# Mutations at the interface of a nanobody with glutaredoxin 3

The nanobody covered a surface of Eubacterium glutaredoxin 3 formed by the end of a helix, the loop that followed it, a nearby strand and part of a second helix. This surface combined exposed backbone, aliphatic side chains and several glutamates.

Target sequence: MQNRKITLYTWPHCPFCISAKRLLKARGLQYEDYNILGKSAEKEDLIAKTGQTTVPYIFFDDELIGGYSELAALDDSGKLAEIFGK

Starting binder sequence: EVQLVESGGGVVQPGGSLRLSCAASGSTSGLNAMAWYRQAPGKQRELVALINSKGDIFSADSVKGRFTISRVNAKDTVYLQMNSLRPEDTALYYCYMNILRNYRITHYWGQGTLVTVSS

Folding the sequences together gives this model.
Amino acid sequence: MQNRKITLYTWPHCPFCISAKRLLKARGLQYEDYNILGKSAEKEDLIAKTGQTTVPYIFFDDELIGGYSELAALDDSGKLAEIFGK
Amino acid sequence: EVQLVESGGGVVQPGGSLRLSCAASGSTSGLNAMAWYRQAPGKQRELVALINSKGDIFSADSVKGRFTISRVNAKDTVYLQMNSLRPEDTALYYCYMNILRNYRITHYWGQGTLVTVSS
């Protein structure tokens, strides 16, 4: 079983959101995906608490990883595999 | 720790302008975002504008085109330029900053500065 919970807040057709999900699937990682398109209150709360203004919002448990670029950097460095014991 | 001190509030006529300023002191290593919130009597506190360490800006729809957030890179100071002020903008304006370290976010709030827009 996966040792950390991965949560995404996304728009369905956002290219970086699609890329983030594709990367996670390619690494065999399970995630929850919350579609926030058109949910301005939810988007504003995420902006306020994270300082990030764009989707996707990617969390491991309650830790902010960031967006696709930050996830991809973890993957490229091998840290993603290390965090999840892969 | 970080302490935030706001200034620039006051009484102004509709259509007028004010510039709010917020200075941070203390340890600001890892500063991730700076923002202005406001709270009108009987209403919930709301995000007005935010600028992050990358320079990305968010503004609430109610203030777009009228309010501009900015920062000075050499100082931990954030500004809110408020133009074309309306009575509905009357509120206590709070400076907000957060610090991101080791994927954890710590939040800091100022005491607030009052803006009153009335004829």

Residues were numbered sequentially along each chain, without an antibody numbering scheme. Every structure was computed, and every outcome was inferred from those structures rather than measured.

In the starting design, the binder's CDR2 lay against target Glu44, Ile47 and Gly51 and formed a salt bridge with Glu70. CDR1 met the backbone of target Thr50, and framework Leu47 rested on target Ala48. CDR3 spanned the target's helix end, Ala48 to Thr50, and its strand, Glu63 to Ile65. Each design was made from, and compared with, the best one so far, termed the baseline.

1. For arginine in place of Tyr96 in CDR3, the prediction was much better binding. Both residues hydrogen-bonded to the backbone of target Ala48, so the contacts alone did not explain the gain. A positive side chain may have suited the carbonyl oxygens typically exposed at the C-terminal end of a helix. Arg96 was carried forward.

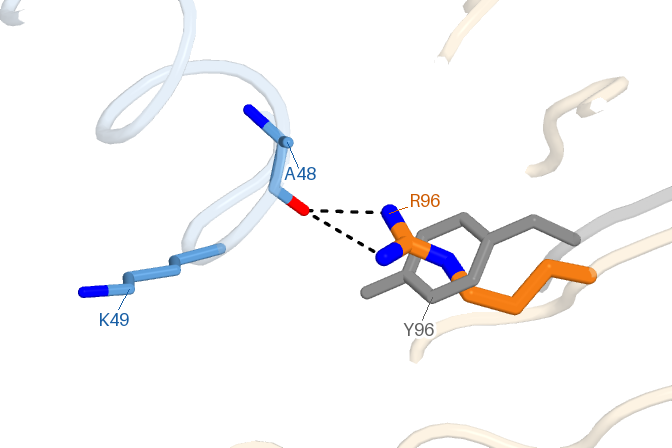
Arginine (new, orange) in place of binder Tyr96 (old, gray), with target Ala48 and Lys49 (blue). Each close-up shows one of several predicted models, with close polar atoms joined by dashes; only those that persist from model to model count as bonds in the text.

2. With lysine in place of Leu50 in CDR2, the binder was predicted to hold the target far more loosely. Leucine had packed against target Ile47 and Gly51, whereas the mutant could not be placed reliably. The cost of burying a charge at a nonpolar contact was a plausible cause, and leucine was retained.

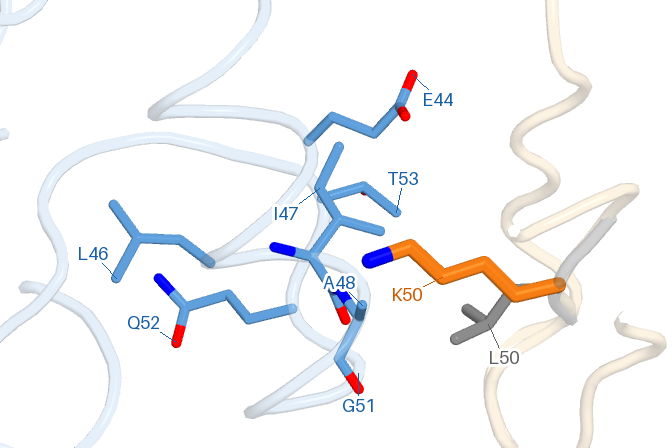
Lysine in place of binder Leu50, superimposed on the baseline pose, with target residues including Ile47, Gly51 and Thr53.

3. The binder with lysine in place of Tyr103 in CDR3 greatly underperformed the baseline in the prediction. Tyrosine had lain across target Glu63, Leu64 and Ile65, its backbone hydrogen-bonded to that of Leu64. No dependable binding geometry emerged for the mutant, suggesting that a flexible, charged chain replaced the ring poorly. The mutation was discarded.

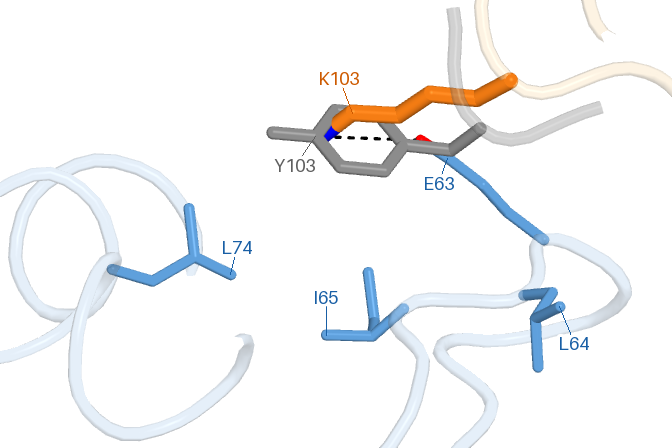
Lysine in place of binder Tyr103, with target Glu63, Leu64, Ile65 and Leu74.

4. Valine in place of Leu50 seemed to hurt modelled binding badly. It still met target Ile47 but gave up leucine's contact with Gly51. Because valine is also hydrophobic but shorter, the result suggested that this position required reach as well as nonpolar character. Leu50 stayed.

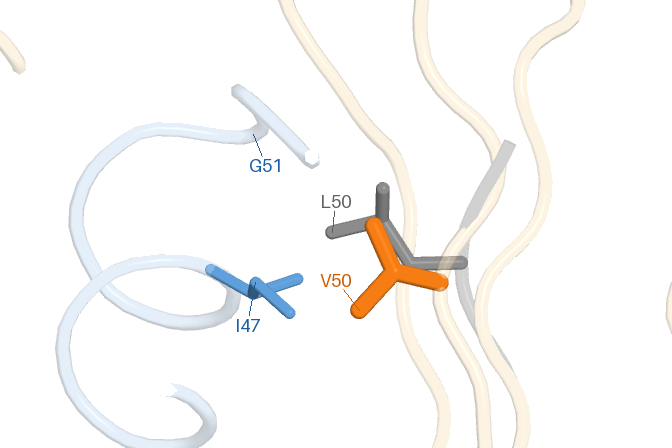
Valine in place of binder Leu50, with target Ile47 and Gly51.

5. For the binder carrying valine in place of Asn32 in CDR1 and glycine in place of Tyr103, predicted association was strongly disfavored relative to the baseline. Valine lost asparagine's hydrogen bond to the backbone of target Thr50, and glycine gave up the hold on the strand, only grazing target Glu63. Binder Arg104 also lost its packing and salt bridge with that glutamate, although binder Asn98 gained a hydrogen bond to the backbone of target Ala48. This design could not separate the mutations, and neither was kept.

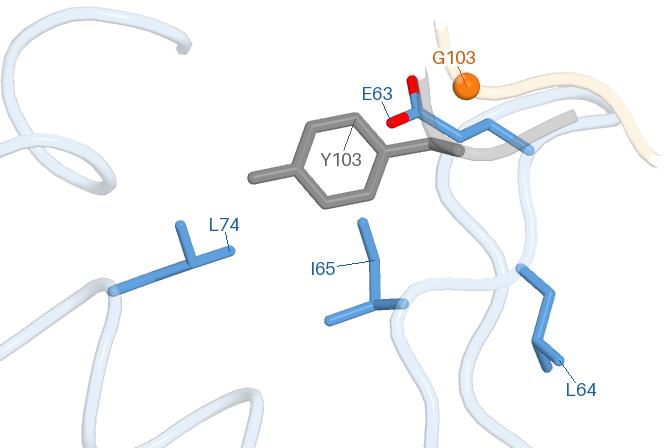
Glycine in place of binder Tyr103, with target Glu63, Leu64, Ile65 and Leu74.

6. For histidine in place of Tyr103, the expected result was worse binding. Histidine preserved the backbone pairing with target Leu64 and added a hydrogen bond to that backbone, but it packed only against Glu63 and Ile65. The smaller, more polar ring apparently lost more in packing than it recovered in hydrogen bonding, and tyrosine was retained.

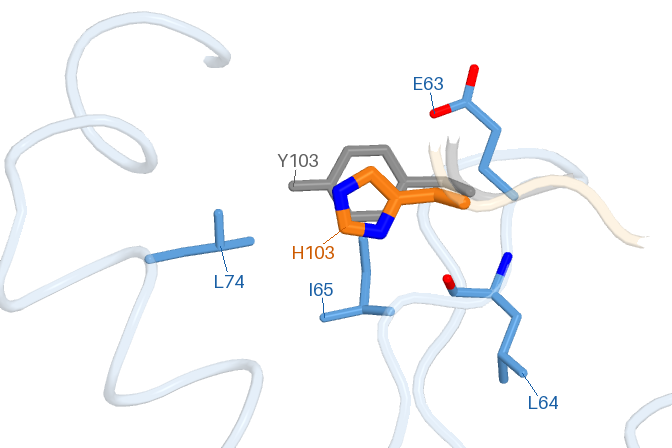
Histidine in place of binder Tyr103, with target Glu63, Leu64, Ile65 and Leu74.

7. With asparagine in place of Ile105 in CDR3, the binder was modelled as binding much more loosely. Isoleucine had rested on target Thr50, whereas asparagine merely brushed Lys49, Thr50 and Leu64. Binder Tyr103 also lost its packing against target Leu64. A polar amide probably fitted poorly between the helix and the strand, and the baseline was unchanged.

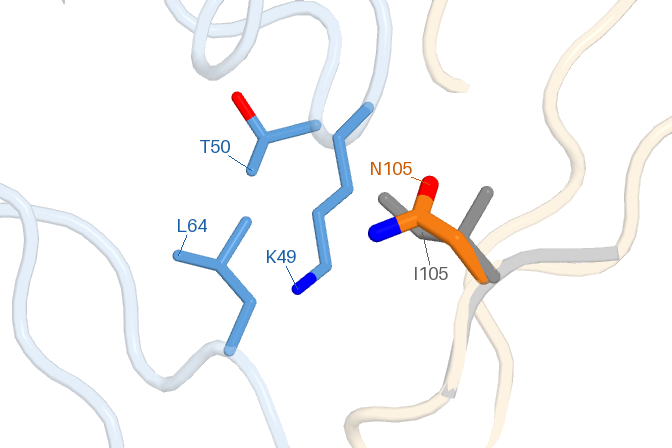
Asparagine in place of binder Ile105, with target Lys49, Thr50 and Leu64.

8. The binder with alanine in place of His107 in CDR3 roughly matched the baseline in predicted binding. Histidine had packed against target Lys49 and hydrogen-bonded to its backbone, while alanine made no persistent contact. Elsewhere, binder Asp56 lost its packing against target Thr53, and binder Asn98 gained a hydrogen bond to the backbone of target Ala48. Either histidine contributed little or the new bond compensated. Alanine was not adopted.

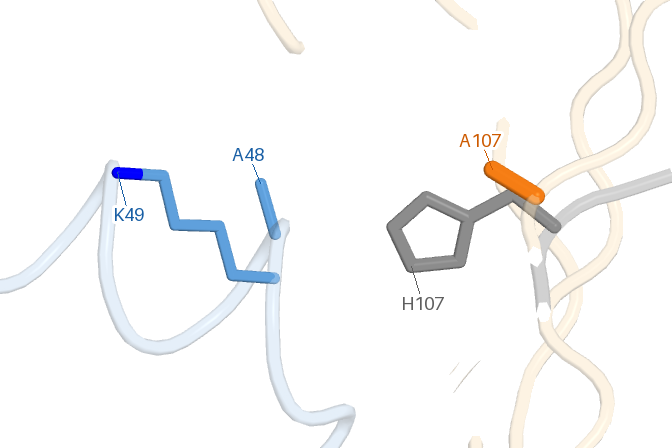
Alanine in place of binder His107, with target Ala48 and Lys49.

9. Arginine in place of Tyr103 appeared to weaken computed binding greatly. It formed a salt bridge with target Glu63 and still packed against Ile65, but it lost the packing and backbone pairing with Leu64 and came close to target Arg4. Repulsion and a poorer fit along the strand may together have outweighed the salt bridge. The mutation was dropped.

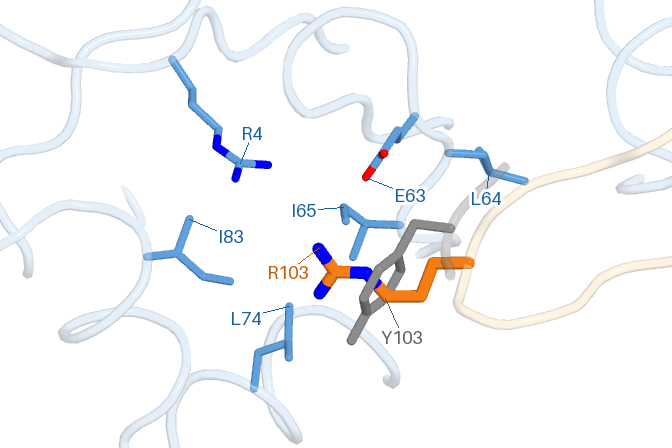
Arginine in place of binder Tyr103, with target residues including Arg4, Glu63, Leu64 and Ile65.

10. For the binder carrying methionine in place of Leu50, association was predicted to be much less favorable than for the baseline. Methionine kept the contact with target Gly51 but lost Ile47, the converse of valine. Binder Tyr103 also stopped packing against target Glu63 and Leu64, and binder Asp61 approached the like-charged target Glu44. Leucine, which was retained, seemed to have the shape needed to span its patch.

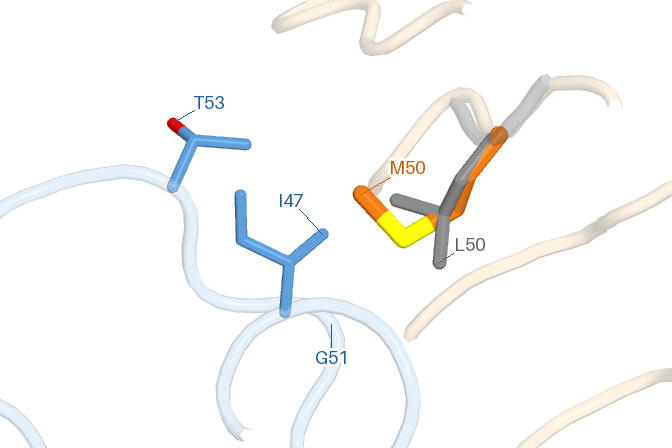
Methionine in place of binder Leu50, with target Ile47, Gly51 and Thr53.

11. For tyrosine in place of Arg104 in CDR3, the prediction was worse binding. Tyrosine packed against target Glu63 as arginine had, but the neutral ring could not maintain the salt bridge. New packing between binder Val-like hydrophobic surface at Ile105 and target Leu64 did not make up the difference, suggesting that the charge pair mattered. Arg104 remained.

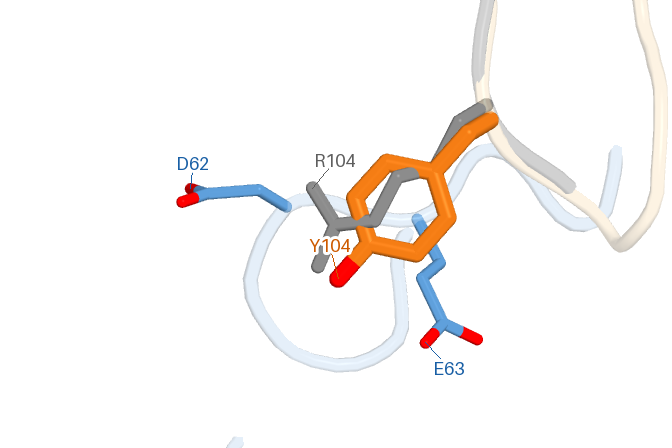
Tyrosine in place of binder Arg104, with target Asp62 and Glu63.

12. With lysine in place of Asn102 and glutamate in place of Ile105, both in CDR3, the binder was expected to bind far more loosely. Asparagine had only skimmed target Glu63, while isoleucine had packed against target Thr50. The mutant's position on the target was uncertain. A charge at the isoleucine's packing site was a plausible cause, but neither mutation was tested alone. Both were discarded.

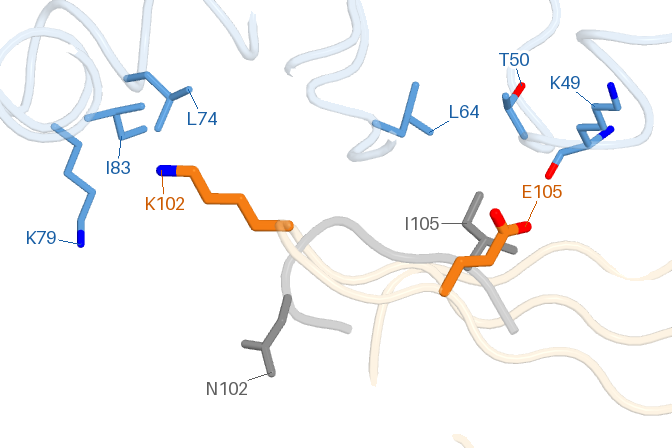
Lysine and glutamate in place of binder Asn102 and Ile105, superimposed on the baseline pose, with target residues including Lys49, Thr50 and Leu64.

13. The binder with isoleucine in place of Asn32 fell far short of the baseline in predicted binding. Like valine earlier, isoleucine had no side-chain group able to hydrogen-bond to the backbone of target Thr50, and it scarcely met that residue. Packing against target Leu64 also passed from binder Tyr103 to Ile105. The exposed backbone appeared to need a polar partner, and Asn32 was kept.

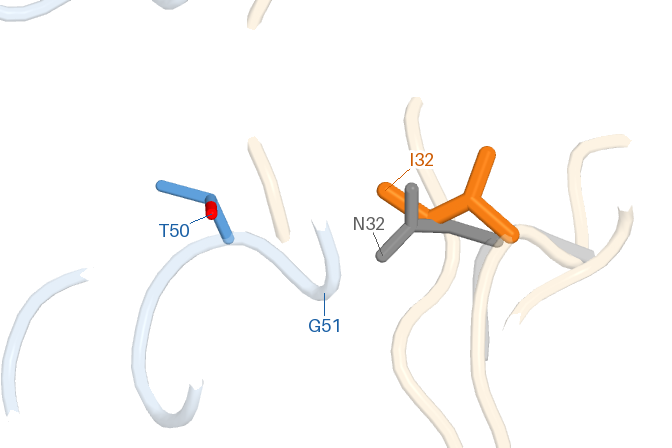
Isoleucine in place of binder Asn32, with target Thr50 and Gly51.

14. Arginine in place of Lys54 in CDR2, together with tyrosine in place of Arg96, seemed to hurt modelled binding severely. Arg54 lost lysine's salt bridge with target Glu70, while Tyr96 kept the hydrogen bond to the backbone of target Ala48, which binder Asn98 now also engaged. Binder Asp56 and Tyr103 lost packing against target Thr53 and Leu64, respectively. Reversing the earlier gain at position 96 could have sufficed to explain the result, leaving the effect of Arg54 unresolved. Neither mutation was kept.

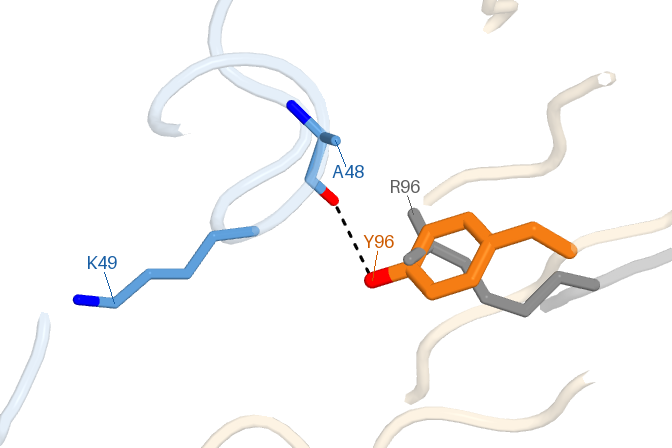
Tyrosine in place of binder Arg96, with target Ala48 and Lys49.

15. For the binder carrying glutamine in place of Asn98 in CDR3, predicted association was favored over the baseline. Asparagine had made only glancing contact with target Ala48 through Gly51, whereas glutamine hydrogen-bonded to the backbones of Ala48, Lys49 and Gly51. The extra methylene group probably brought the same amide within easier reach of the helix end. Gln98 joined Arg96 in the baseline.

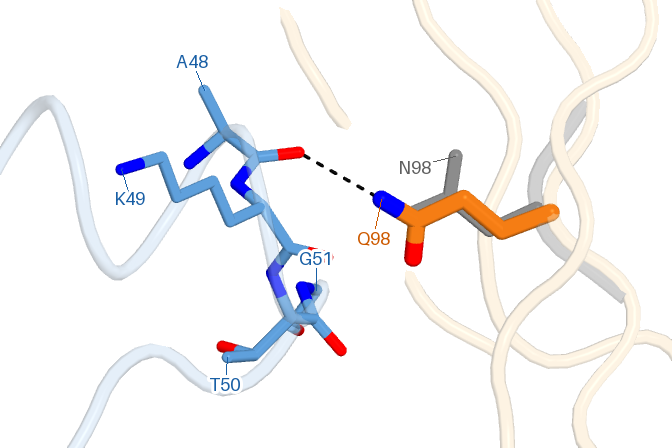
Glutamine in place of binder Asn98, with target Ala48, Lys49, Thr50 and Gly51.

16. For asparagine in place of Tyr103, the computed outcome was worse binding. Asparagine packed against and hydrogen-bonded to target Glu63 but lost the contacts with Leu64 and Ile65, including the backbone pairing. Binder Arg104 also lost its salt bridge with target Glu63. Broad coverage of the strand again appeared to be the advantage of tyrosine, which was retained.

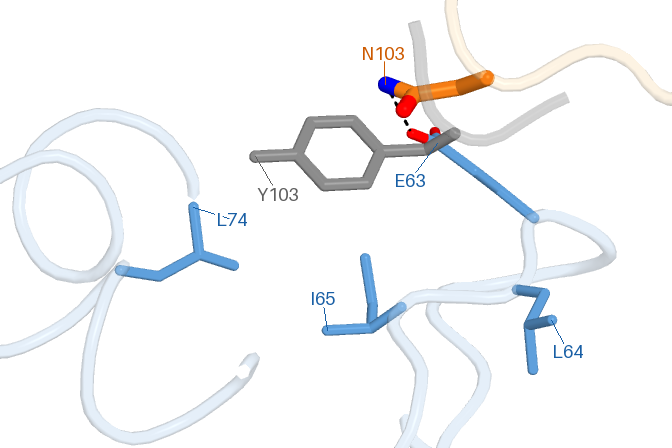
Asparagine in place of binder Tyr103, with target Glu63, Leu64, Ile65 and Leu74.

17. With aspartate in place of Phe58 in CDR2 and asparagine in place of Gln98, the binder was predicted to hold the target much more loosely. Phenylalanine had lain against target Glu44 and Ile47, and glutamine had bonded to the backbone at the helix end. The mutant yielded no trustworthy arrangement. Replacing a ring with a negative charge near target Glu44 may have added to the cost of reverting position 98, although aspartate was not tested alone. The baseline stood.

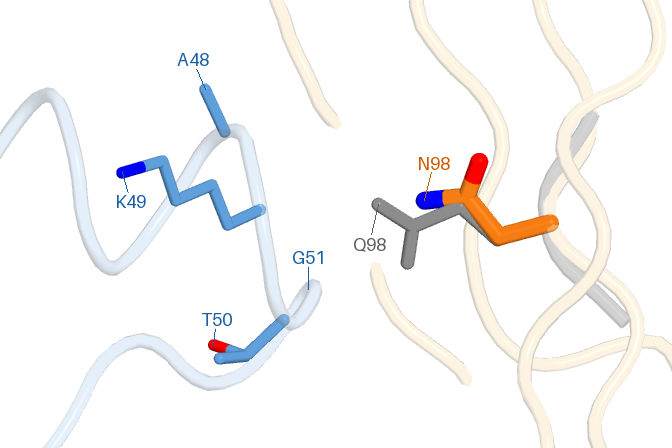
Asparagine in place of binder Gln98, superimposed on the baseline pose, with target Ala48, Lys49, Thr50 and Gly51.

18. The binder with tyrosine in place of Phe58 and valine in place of Ile105 was predicted to outbind the baseline. Tyrosine preserved the ring's packing against target Glu44 and Ile47 and added a hydrogen bond to Glu44, presumably through its hydroxyl. Valine gave up isoleucine's packing against target Thr50 and only grazed Lys49 and Leu64. However, binder Gln98 now packed against target Thr50, and binder Leu100 against target Leu64. The gain could not be assigned to either mutation, and both were carried forward.

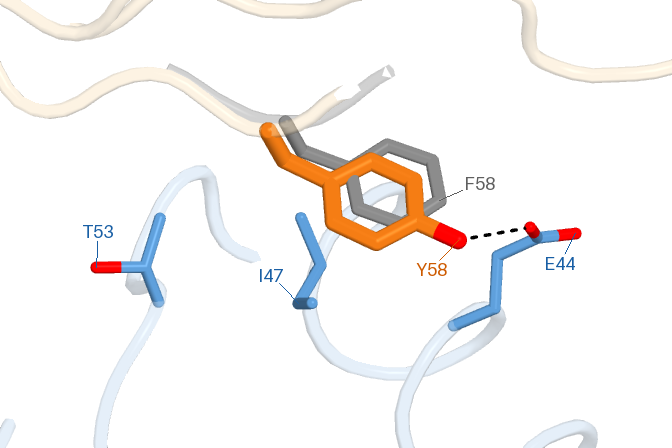
Tyrosine in place of binder Phe58, with target Glu44, Ile47 and Thr53.

The best design overall was this last one, which differed from the start by Tyr58, Arg96, Gln98 and Val105. It was predicted to bind far better than the starting nanobody, and its interface was modelled with confidence.

Final binder sequence: EVQLVESGGGVVQPGGSLRLSCAASGSTSGLNAMAWYRQAPGKQRELVALINSKGDIYSADSVKGRFTISRVNAKDTVYLQMNSLRPEDTALYYCRMQILRNYRVTHYWGQGTLVTVSS

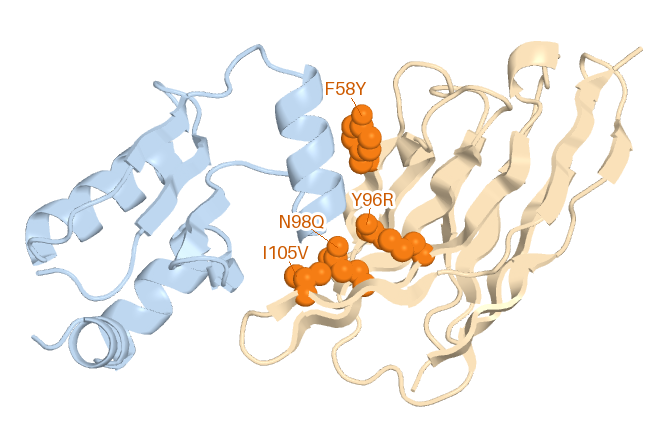
The final complex, with the target in pale blue, the binder in pale orange and the side chains that differed from the start as orange spheres.

Taken together, the predictions favored a binder that offered polar side chains to the target's backbone from Ala48 to Gly51. Arginine at binder position 96 gave a large gain, glutamine at 98 improved on the shorter asparagine, and asparagine at 32 was preferred to a hydrophobic residue. Around target Ile47, they favored leucine at binder position 50 and an aromatic ring at 58, where tyrosine could also bond to target Glu44. Along the strand, they favored binder Tyr103 over every replacement tried, with Arg104 pairing with target Glu63. Binder position 105 suited an aliphatic residue, although valine was tested only alongside Tyr58. The binder's His107 appeared dispensable, and the contribution of its Lys54 salt bridge was never isolated.

The predictions disfavored charging or reshaping binder Leu50, placing a polar residue at 105, removing the charge at 104 and, particularly, introducing a positive charge at 103. A new hydrogen bond or salt bridge at that last position did not repay the loss of packing, whereas the polar contacts gained at 58 and 98 came with no loss of packing by those residues.